# Designing a minibinder around a phenylalanine and an arginine strand on a NIPSNAP family protein

## The site and the starting binder

A single phenylalanine on a helix gives this site its character. It offers a binder a greasy, aromatic surface, while a short strand rich in arginine supplies positive charge nearby. The target is a NIPSNAP family protein from Microbacterium yannicii, and the binder is a 64-residue minibinder.

Target sequence: MPASGPPPGRRRRAAKRAPDPASRPADVVDAPGDTAEVRHNRSRAGRSLAGSTDERSPMITIHLRYEIDPEKLEEFTQYGREWIRLVNRLGGTHHGYFMPSEGDSDEAFALFTFPSMAEYEAYRIASRTDPECVAAFQFARDTQCIRRYERRFQTPVFD

Starting binder sequence: SRVVKMETFRLKNGEIVAVFFDKNGKPLKILVSEPDGSVAEIEDEEEFEEIAREVREKIRRRQQ

Here is the predicted structure of the unmutated complex.
């Protein structure tokens, strides 16, 4: 047994993690898309299932609409690049971030697809503790580049 | 100052860190992955500077 606690001078503080999903109010998030389910629009895209459970759910596309701080577009772009990589690593297919161009200066979109709702849920669970995901959530908190976001679930149609 | 960038590094001791930088490339915050799967922020000044120094060297070597 060590005679003392951690070595002197080695202070570390637990990084903020999202609370359990059941404890989050809708639309109140510290970081978008990580652990809170924002439910402005609860669409049941892709979960129309004849007798079977989530493992036979069709493909599901997650459509994120972000309200961002237009003075922090570079920070939000960095955030988006991280999540493209993270979604792809965690079993999804990311279709990209779509930044303001002409029109509203504070609106952006992202889309990504999972093979099923079950795999999307597994991604959500993994992201709560995955170190890179936690860092990305903290980056959004520290920069305050995102004001709020909405998440919709849709059935994709690809060729 | 304020955070505008982040990057992840693997340290010589095997730990994975995420470093948050200001616009001039100065480290402002360091997050470390703990063995139990959690993430912690480095608060100790000596540890922070040790990690920052290693990270600067990694960046310098990458630009060679």
């Amino acid at each position: 047994m060590p005679a003392s606690g951690p070595p002197p001078g080695r202070r570390r503080r637990a990084a903020k993690r999202a609370p359990d999903p059941a404890s989050r109010p809708a639309d109140v998030v510290d970081a978008p898309g990580d652990t809170a389910e924002v439910r402005h629009n609860r669409s049941r895209a892709g979960r129309s299932l004849a007798g079977s459970t989530d493992e036979r759910s069709p493909m599901i596309t997650i459509h994120l609409r972000y309200e961002i701080d237009p003075e922090k577009l570079e920070e939000f772009t960095q955030y988006g690049r991280e999540w493209i990589r993270l979604v792809n690593r965690l079993g999804g297919t990311h279709h990209g971030y779509f930044m303001p161009s002409e029109g509203d200066s504070d609106e952006a979109f992202a889309l990504f697809t999972f093979p099923s709702m079950a795999e999307y849920e597994a991604y959500r669970i993994a992201s709560r503790t995955d170190p890179e995901c936690v860092a990305a959530f903290q980056f959004a908190r520290d920069t305050q580049c995102i004001r709020r976001y909405e998440r919709r679930f849709q059935t994709p149609v690809f060729d | 100052s304020r955070v505008v960038k982040m990057e992840t590094f693997r340290l010589k001791n095997g730990e994975i860190v995420a470093v948050f930088f200001d616009k001039n490339g100065k480290p402002l915050k360091i997050l470390v992955s703990e063995p139990d799967g959690s993430v912690a922020e480095i608060e100790d000044e000596e540890e922070f500077e040790e990690i920052a120094r290693e990270v600067r060297e990694k960046i310098r070597r990458r630009q060679q």

The phenylalanine is target F139, with Q138, D142 and T143 close by on the target's helices. The arginines are target R10 to R13, and target P131, V134 and A135 lie between the two regions. In the starting binder, F20 and V3 covered F139, while E15, E34, E41, E43, E47 and E50 faced the arginines. L31 and V39 filled the middle.

Nothing here was tested at the bench: the structures and the effects on binding alike are model predictions. Each candidate below was compared with the reference, meaning the best design up to that point.

## F139 and the arginine strand

The opening candidate carried two swaps, F20→W in strand 2 and E50→R in helix 1. In the presence of F20→W and E50→R, predicted binding to the target appeared sharply diminished, so the reference stayed as it was. F20 had packed against target Q138, F139 and D142, and E50 had formed a salt bridge with target R10. The model could not place the new complex with confidence, so the new contacts are unknown. R50 would have set like charge near R10, and W20 was bulkier than the ring it replaced, but the pair cannot be split.

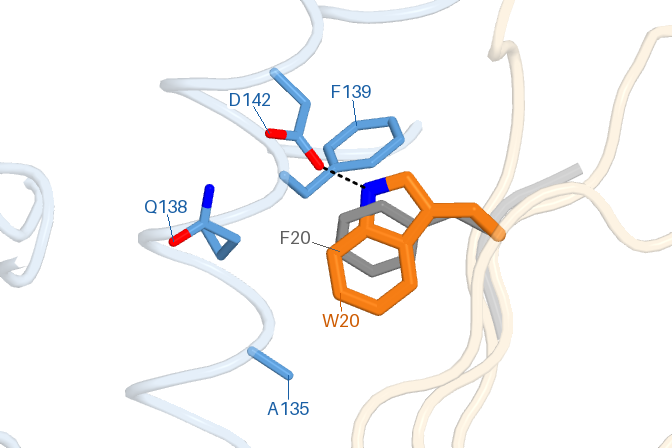
Close-up of F20→W near target A135, Q138, F139 and D142, with the old side chain in gray, the new one in orange and the target's residues in blue. The close-ups each come from a single predicted structure, whose polar contacts are dashed; the discussion ignores those that don't recur across predictions.

The next candidate changed helix 1 with E46→D. For the binder carrying E46→D, the predicted association with the target was on par with the reference, which was kept. Neither E46 nor D46 held a steady contact with the target. The swap kept the negative charge and shortened the side chain slightly, so a neutral result is what one would expect at a position outside the interface.

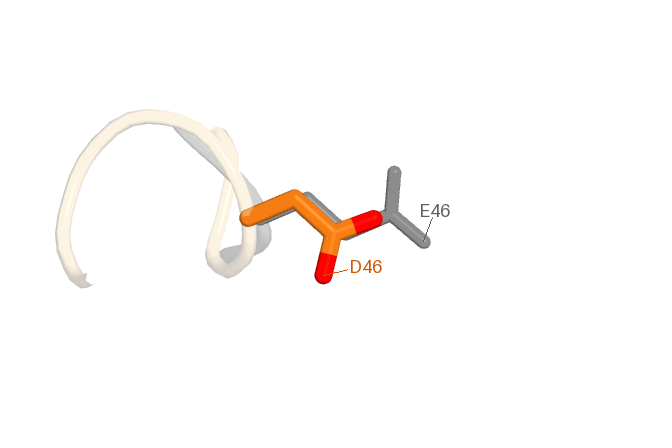
Close-up of E46→D, with no target residue close enough to be drawn.

Another candidate carried E43→N, in the loop after strand 4. The E43→N change seemed to do nothing to predicted binding, and the reference did not change. E43 had paired backbone to backbone with target R11 and formed salt bridges with target R11 and R13. N43 kept no lasting contact with the target. Losing that much without a predicted penalty is not explained by the contacts; perhaps the neighboring acids were enough to hold the arginines.

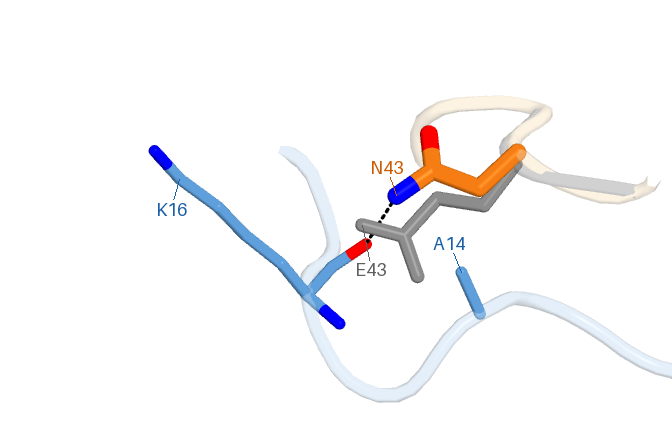
Close-up of E43→N, with the old binder laid onto the new pose, near target A14 and K16.

## The loop and strand facing F139

In the loop before strand 1, a candidate swapped V3→I. V3→I likely made the binder a tighter one than the reference, by prediction, and it became the new reference. V3 had packed on target F139, D142 and T143, and I3 touched the same three residues. Isoleucine is slightly larger and greasier than valine, which probably suited the phenylalanine. The one listed loss was the contact between binder F20 and target D142.

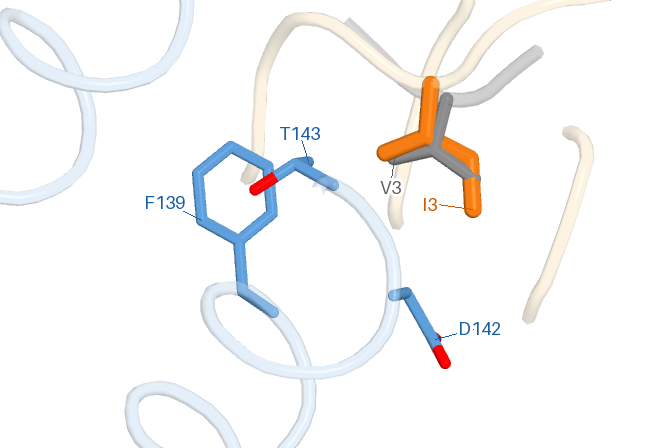
Close-up of V3→I near target F139, D142 and T143.

A return to strand 2 brought F20→D. In the presence of F20→D, predicted binding appeared greatly diminished, and the reference held. In the reference, F20 packed on target Q138 and F139. With D20 the model gave no pose it could trust. A small, charged side chain is a poor partner for an aromatic surface, which likely accounts for the drop.

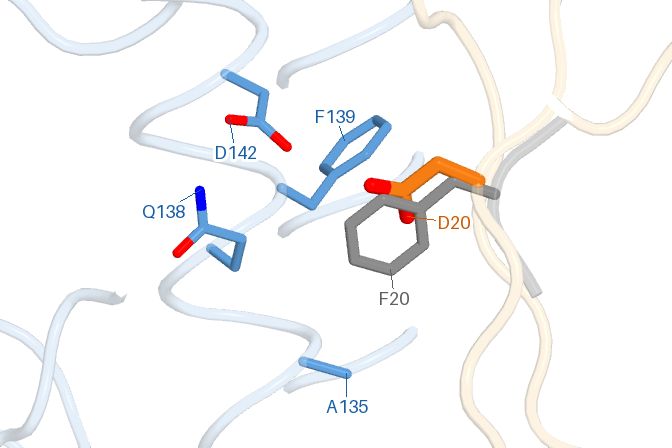
Close-up of F20→D near target A135, Q138, F139 and D142.

The following candidate combined R2→I in the loop before strand 1 with F20→L in strand 2. For the binder carrying R2→I and F20→L, the association was predicted to be strongly disfavored relative to the reference, so neither swap was carried forward. R2's side chain had hydrogen-bonded to the backbone of target E71 and formed a salt bridge with target E75, which I2 could not do. L20 was still greasy but had no aromatic ring. Without a confident pose, the share of each swap stayed open.

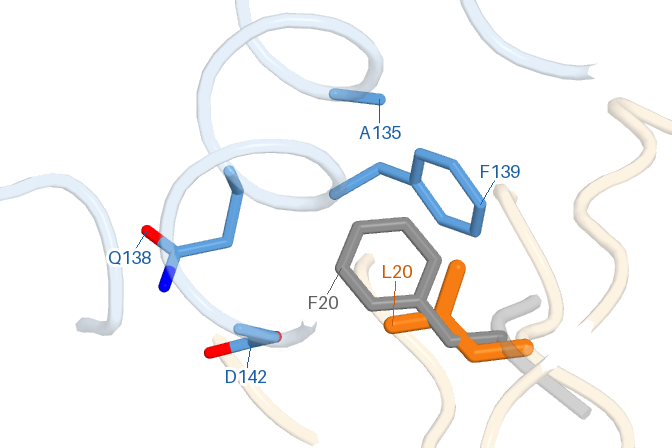
Close-up of F20→L near target A135, Q138, F139 and D142.

## Strand 3, strand 4 and the arginines

Two neighbors in strand 3 changed together: S33→E and E34→Q. The S33→E and E34→Q change seemed to help predicted binding, and both swaps passed into the new reference. S33 had packed on target P131, and E33 did so too. E34's salt bridge with target R12 became a hydrogen bond from Q34, while binder T8 lost its contact with target E132. These contacts do not explain the gain, though the extra negative charge at position 33 may suit a target surface so rich in arginine.

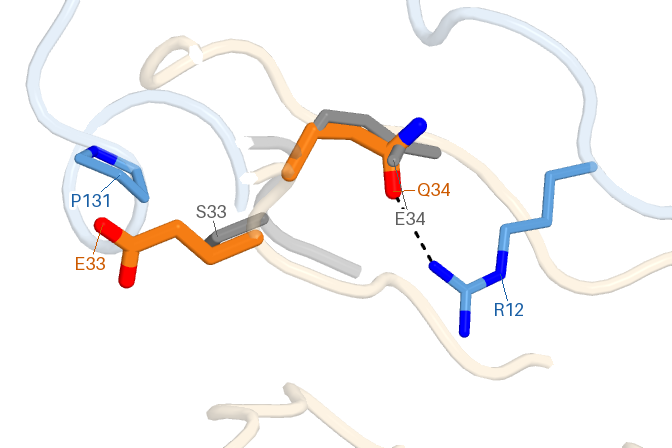
Close-up of S33→E and E34→Q near target R12 and P131.

A candidate then paired R2→Q with E43→R, in the loops before strand 1 and after strand 4. R2→Q and E43→R likely made the binder a much looser one than the reference, by prediction, and the reference stood. Q2 kept no steady contact, giving up target E71 and E75. R43 left target R11 and R13, pairing instead with the backbone of target K16 and packing on target A18. The whole pose shifted: binder E15, V32 and Q34 now met target R17, and V39 lost its backbone pairing with target A15. An arginine facing arginines would repel them, a plausible cause of the shift.

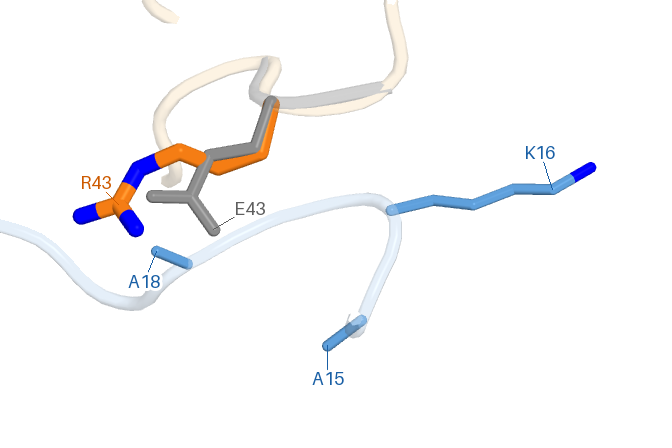
Close-up of E43→R, with the old binder laid onto the new pose, near target A15, K16 and A18.

In strand 3, a candidate carried L31→F. In the presence of L31→F, predicted binding appeared severely diminished, and L31 was retained. L31 had packed on target A135 and Q138, in the middle of the interface. The model found no reliable placement for the phenylalanine version. The larger ring may simply have been too big for the space that leucine filled.

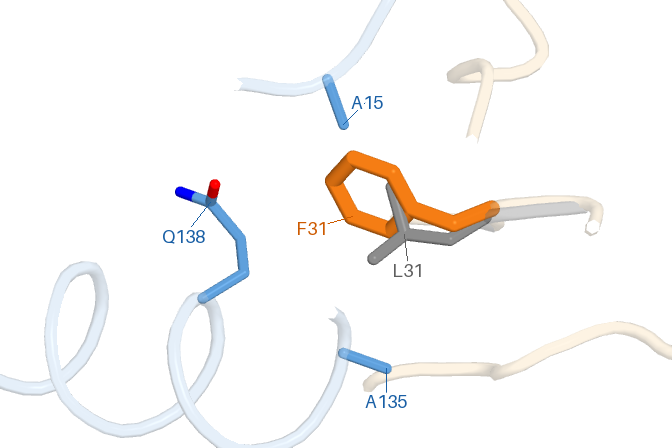
Close-up of L31→F, laid onto the earlier design's pose, near target A15, A135 and Q138.

Q34→E restored the starting side chain at that position while leaving E33 in place. For the binder carrying Q34→E, the predicted association was on par with the reference, which kept Q34. The hydrogen bond to target R12 became a salt bridge again, and binder E47 gained a salt bridge with target R10. Either a polar or a charged partner seemed to satisfy R12. Since E33 with E34 did as well as E33 with Q34, the earlier gain from the strand 3 pair probably came mostly from S33→E.

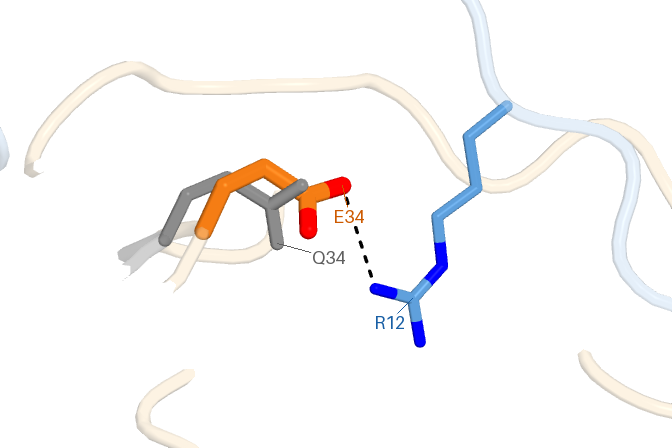
Close-up of Q34→E near target R12.

The same position was then given a greasy side chain, Q34→L. The Q34→L change seemed to do nothing to predicted binding, so Q34 remained in the reference. L34 held no steady contact with the target. Binder V32 also lost its packing on target R12, and E41 lost both its backbone pairing and its salt bridge with target R13. The contacts would suggest a penalty, yet none was predicted, and the reason is unclear.

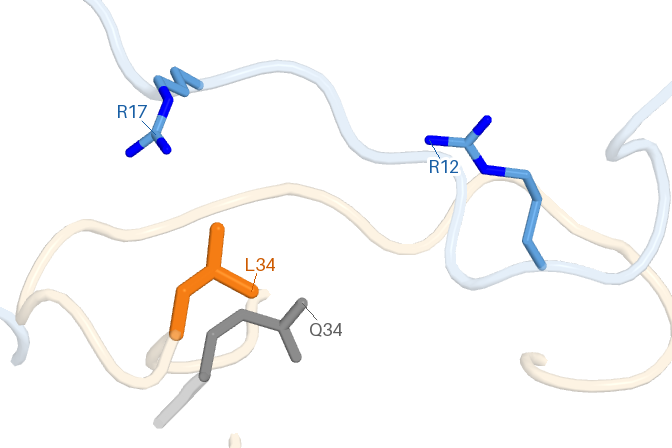
Close-up of Q34→L near target R12 and R17.

## F20, I3 and the loop after strand 4

F20→L came back, this time alone. F20→L likely made the binder a far looser one than the reference, by prediction, so F20 stayed. The phenylalanine had packed on target Q138 and F139, and once more the leucine version gave no dependable pose. With no partner swap to share the blame, the loss belonged to position 20. Greasiness alone was apparently not enough there; the aromatic ring seemed to matter.

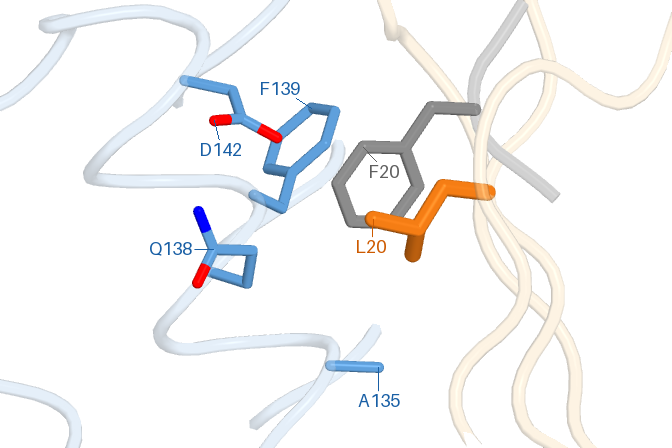
Close-up of F20→L, tried alone, near target A135, Q138, F139 and D142.

A candidate joined I3→M, in the loop before strand 1, to G37→T in strand 4. In the presence of I3→M and G37→T, predicted binding appeared heavily diminished, and neither swap was kept. I3 had packed on target F139, D142 and T143, while G37 only grazed target T129 and P131. The new pose was too uncertain to read. Methionine is longer and floppier than isoleucine, and threonine is bulkier than glycine, so either could have done harm.

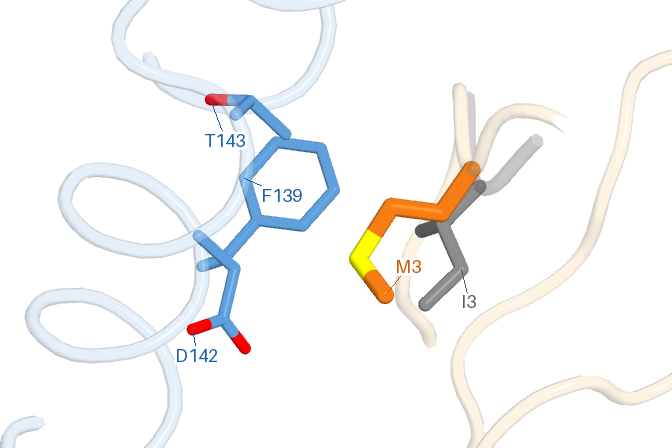
Close-up of I3→M near target F139, D142 and T143.

The loop after strand 4 changed again with E43→D. For the binder carrying E43→D, the association was predicted to be on par with the reference, and E43 stayed. D43 kept the backbone pairing with target R11 and the salt bridge with target R13, and it packed on R11 as well as R13. The negative charge was preserved, which fits the neutral result.

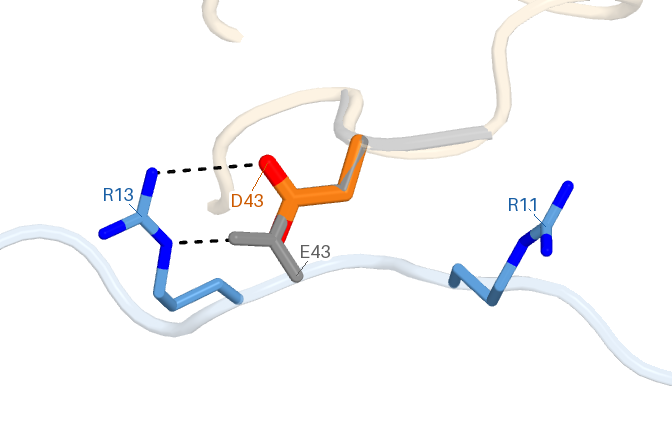
Close-up of E43→D, with the old binder laid onto the new pose, near target R11 and R13.

## Strand 4 and the ends of the interface

The next pair was E15→A in strand 2 and V39→L in strand 4. The E15→A and V39→L change seemed to hurt predicted binding badly, and the reference was unchanged. E15 had formed a salt bridge with target R12, which alanine could not replace. V39 had paired with the backbone of target A15 and packed on target A15, P131 and V134, where leucine would have been larger. The model offered no trustworthy pose, so the damage cannot be assigned to one swap.

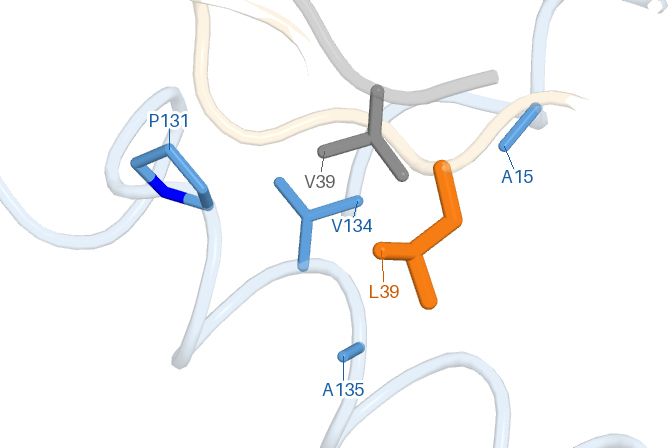
Close-up of V39→L, laid onto the earlier design's pose, near target A15, P131, V134 and A135.

V39→A in strand 4 was then joined with E43→A in the loop that follows. V39→A and E43→A likely made the binder a much looser one than the reference, by prediction, and both were dropped. A39 still paired with target A15 and packed on target P131 and V134, but no longer on A15. A43 kept its pairing with target R11 but lost the salt bridge with R13. Farther off, binder R2 lost target E71 and E75. Less greasy surface at 39 may have contributed, though the two swaps were not separated.

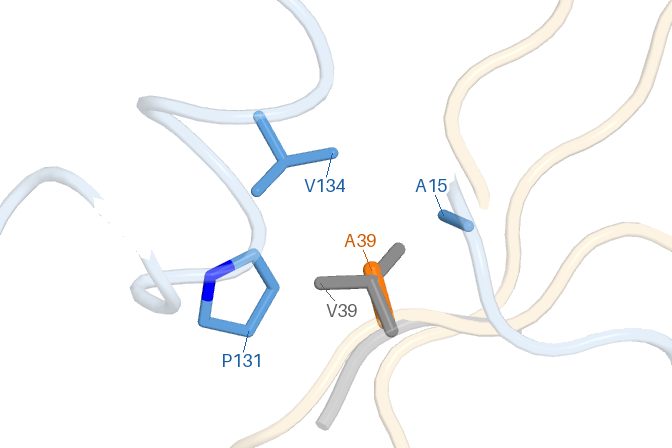
Close-up of V39→A near target A15, P131 and V134.

R2→Q was next tried alone. In the presence of R2→Q, predicted binding appeared unaffected, and R2 stayed in the reference. The arginine's links to target E71 and E75 disappeared, and I3 lost its contact with target T143. R2's charge was apparently not essential. This makes E43→R the likelier source of the earlier failure of R2→Q with E43→R, although a joint effect remains possible.

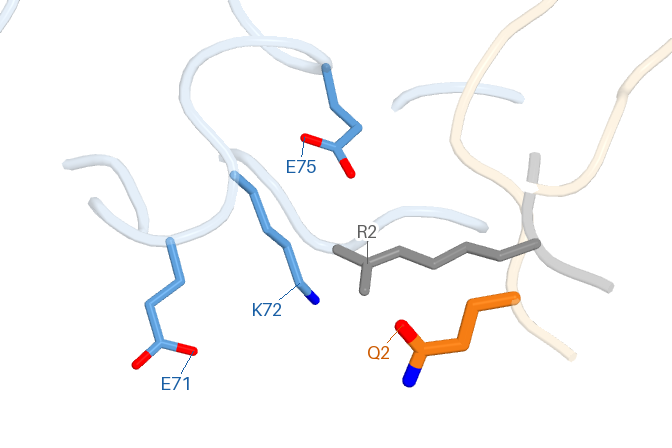
Close-up of R2→Q near target E71, K72 and E75.

Another candidate joined I3→L, before strand 1, to E47→S in helix 1. For the binder carrying I3→L and E47→S, the association was predicted to be strongly disfavored relative to the reference, which held. L3 kept only target D142 and lost F139 and T143. S47 gave up the salt bridge with target R12 and came only marginally near R10. Binder E15 and V32 also lost R12, and E41 lost its salt bridge with target R13. Weaker grease at one end and lost charge at the other both fit the drop.

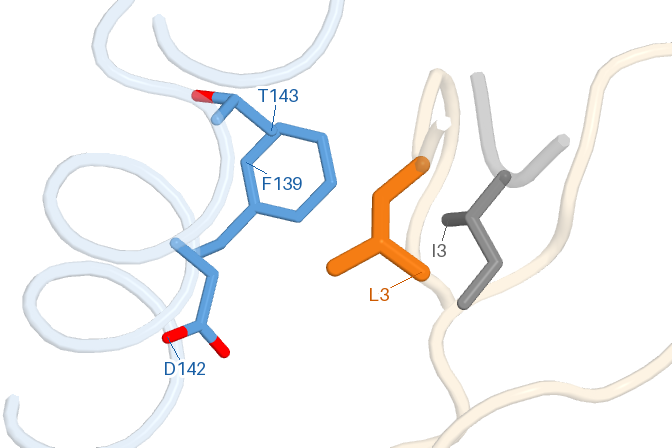
Close-up of I3→L near target F139, D142 and T143.

## Facing P131, E132 and A135

In strand 2, a candidate swapped A18→Y. The A18→Y change seemed to help predicted binding, and it became the reference. The binder's alanine had made only slight contact with target A135. Y18 packed on target P131, E132 and A135. A large aromatic side chain probably covered surface that alanine was too small to reach.

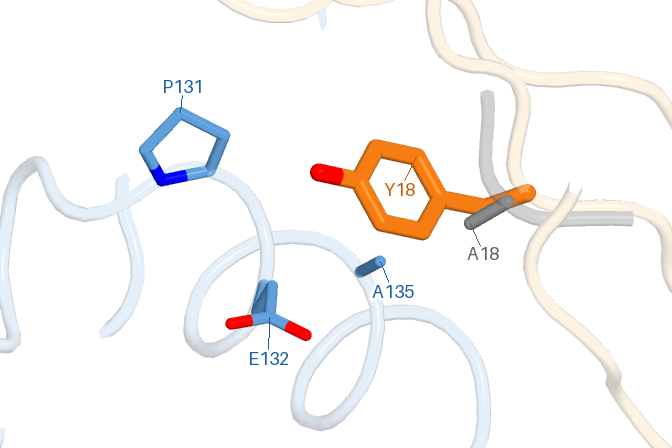
Close-up of A18→Y near target P131, E132 and A135.

## The finished design

That candidate was the overall best. It carried V3→I, A18→Y, S33→E and E34→Q, and it was predicted to bind far better than the starting binder, with a confidently modelled interface.

Final binder sequence: SRIVKMETFRLKNGEIVYVFFDKNGKPLKILVEQPDGSVAEIEDEEEFEEIAREVREKIRRRQQ

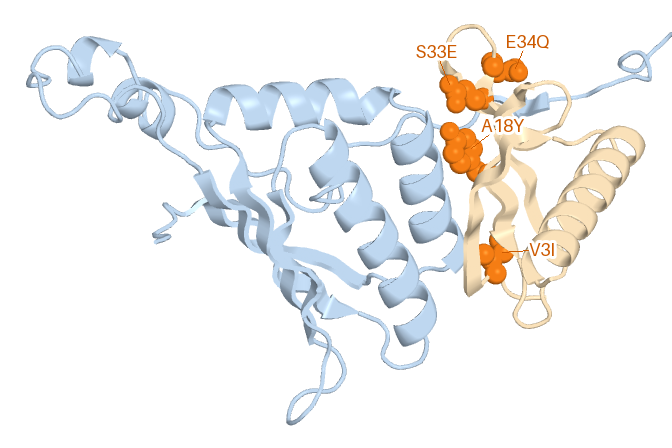
The whole final complex, with the target in pale blue, the binder in pale orange, and the side chains that differ from the start as orange spheres.

## What this target wants from a binder

The predictions favor a greasy, well-shaped surface over target F139 and its neighbors. Position 20 should stay phenylalanine: leucine and aspartate each failed alone, and tryptophan failed alongside another swap. Position 3 favors isoleucine over valine. Methionine and leucine failed there too, but only in company, so the case against them is weaker. Position 31 favors leucine over the larger phenylalanine.

Beside that patch, position 18 favors a large aromatic side chain, tyrosine, over target P131, E132 and A135. Valine is the safer choice at position 39, since candidates with leucine or alanine there did badly, though each carried a second swap.

Toward target R10 to R13, the predictions favor negative charge, but not equally everywhere. Glutamate at 33 probably helped. Glutamates at 15 and 47 are worth keeping, with the caution that neither was tested alone. Position 34 accepted glutamine, glutamate or leucine, and position 43 accepted glutamate, aspartate or asparagine. Arginine at 43 is best avoided, as it probably drove the shifted pose.

Positions 2 and 46 tolerated the mild swaps tried alone, R2→Q and E46→D, so they offer room for changes made for other reasons.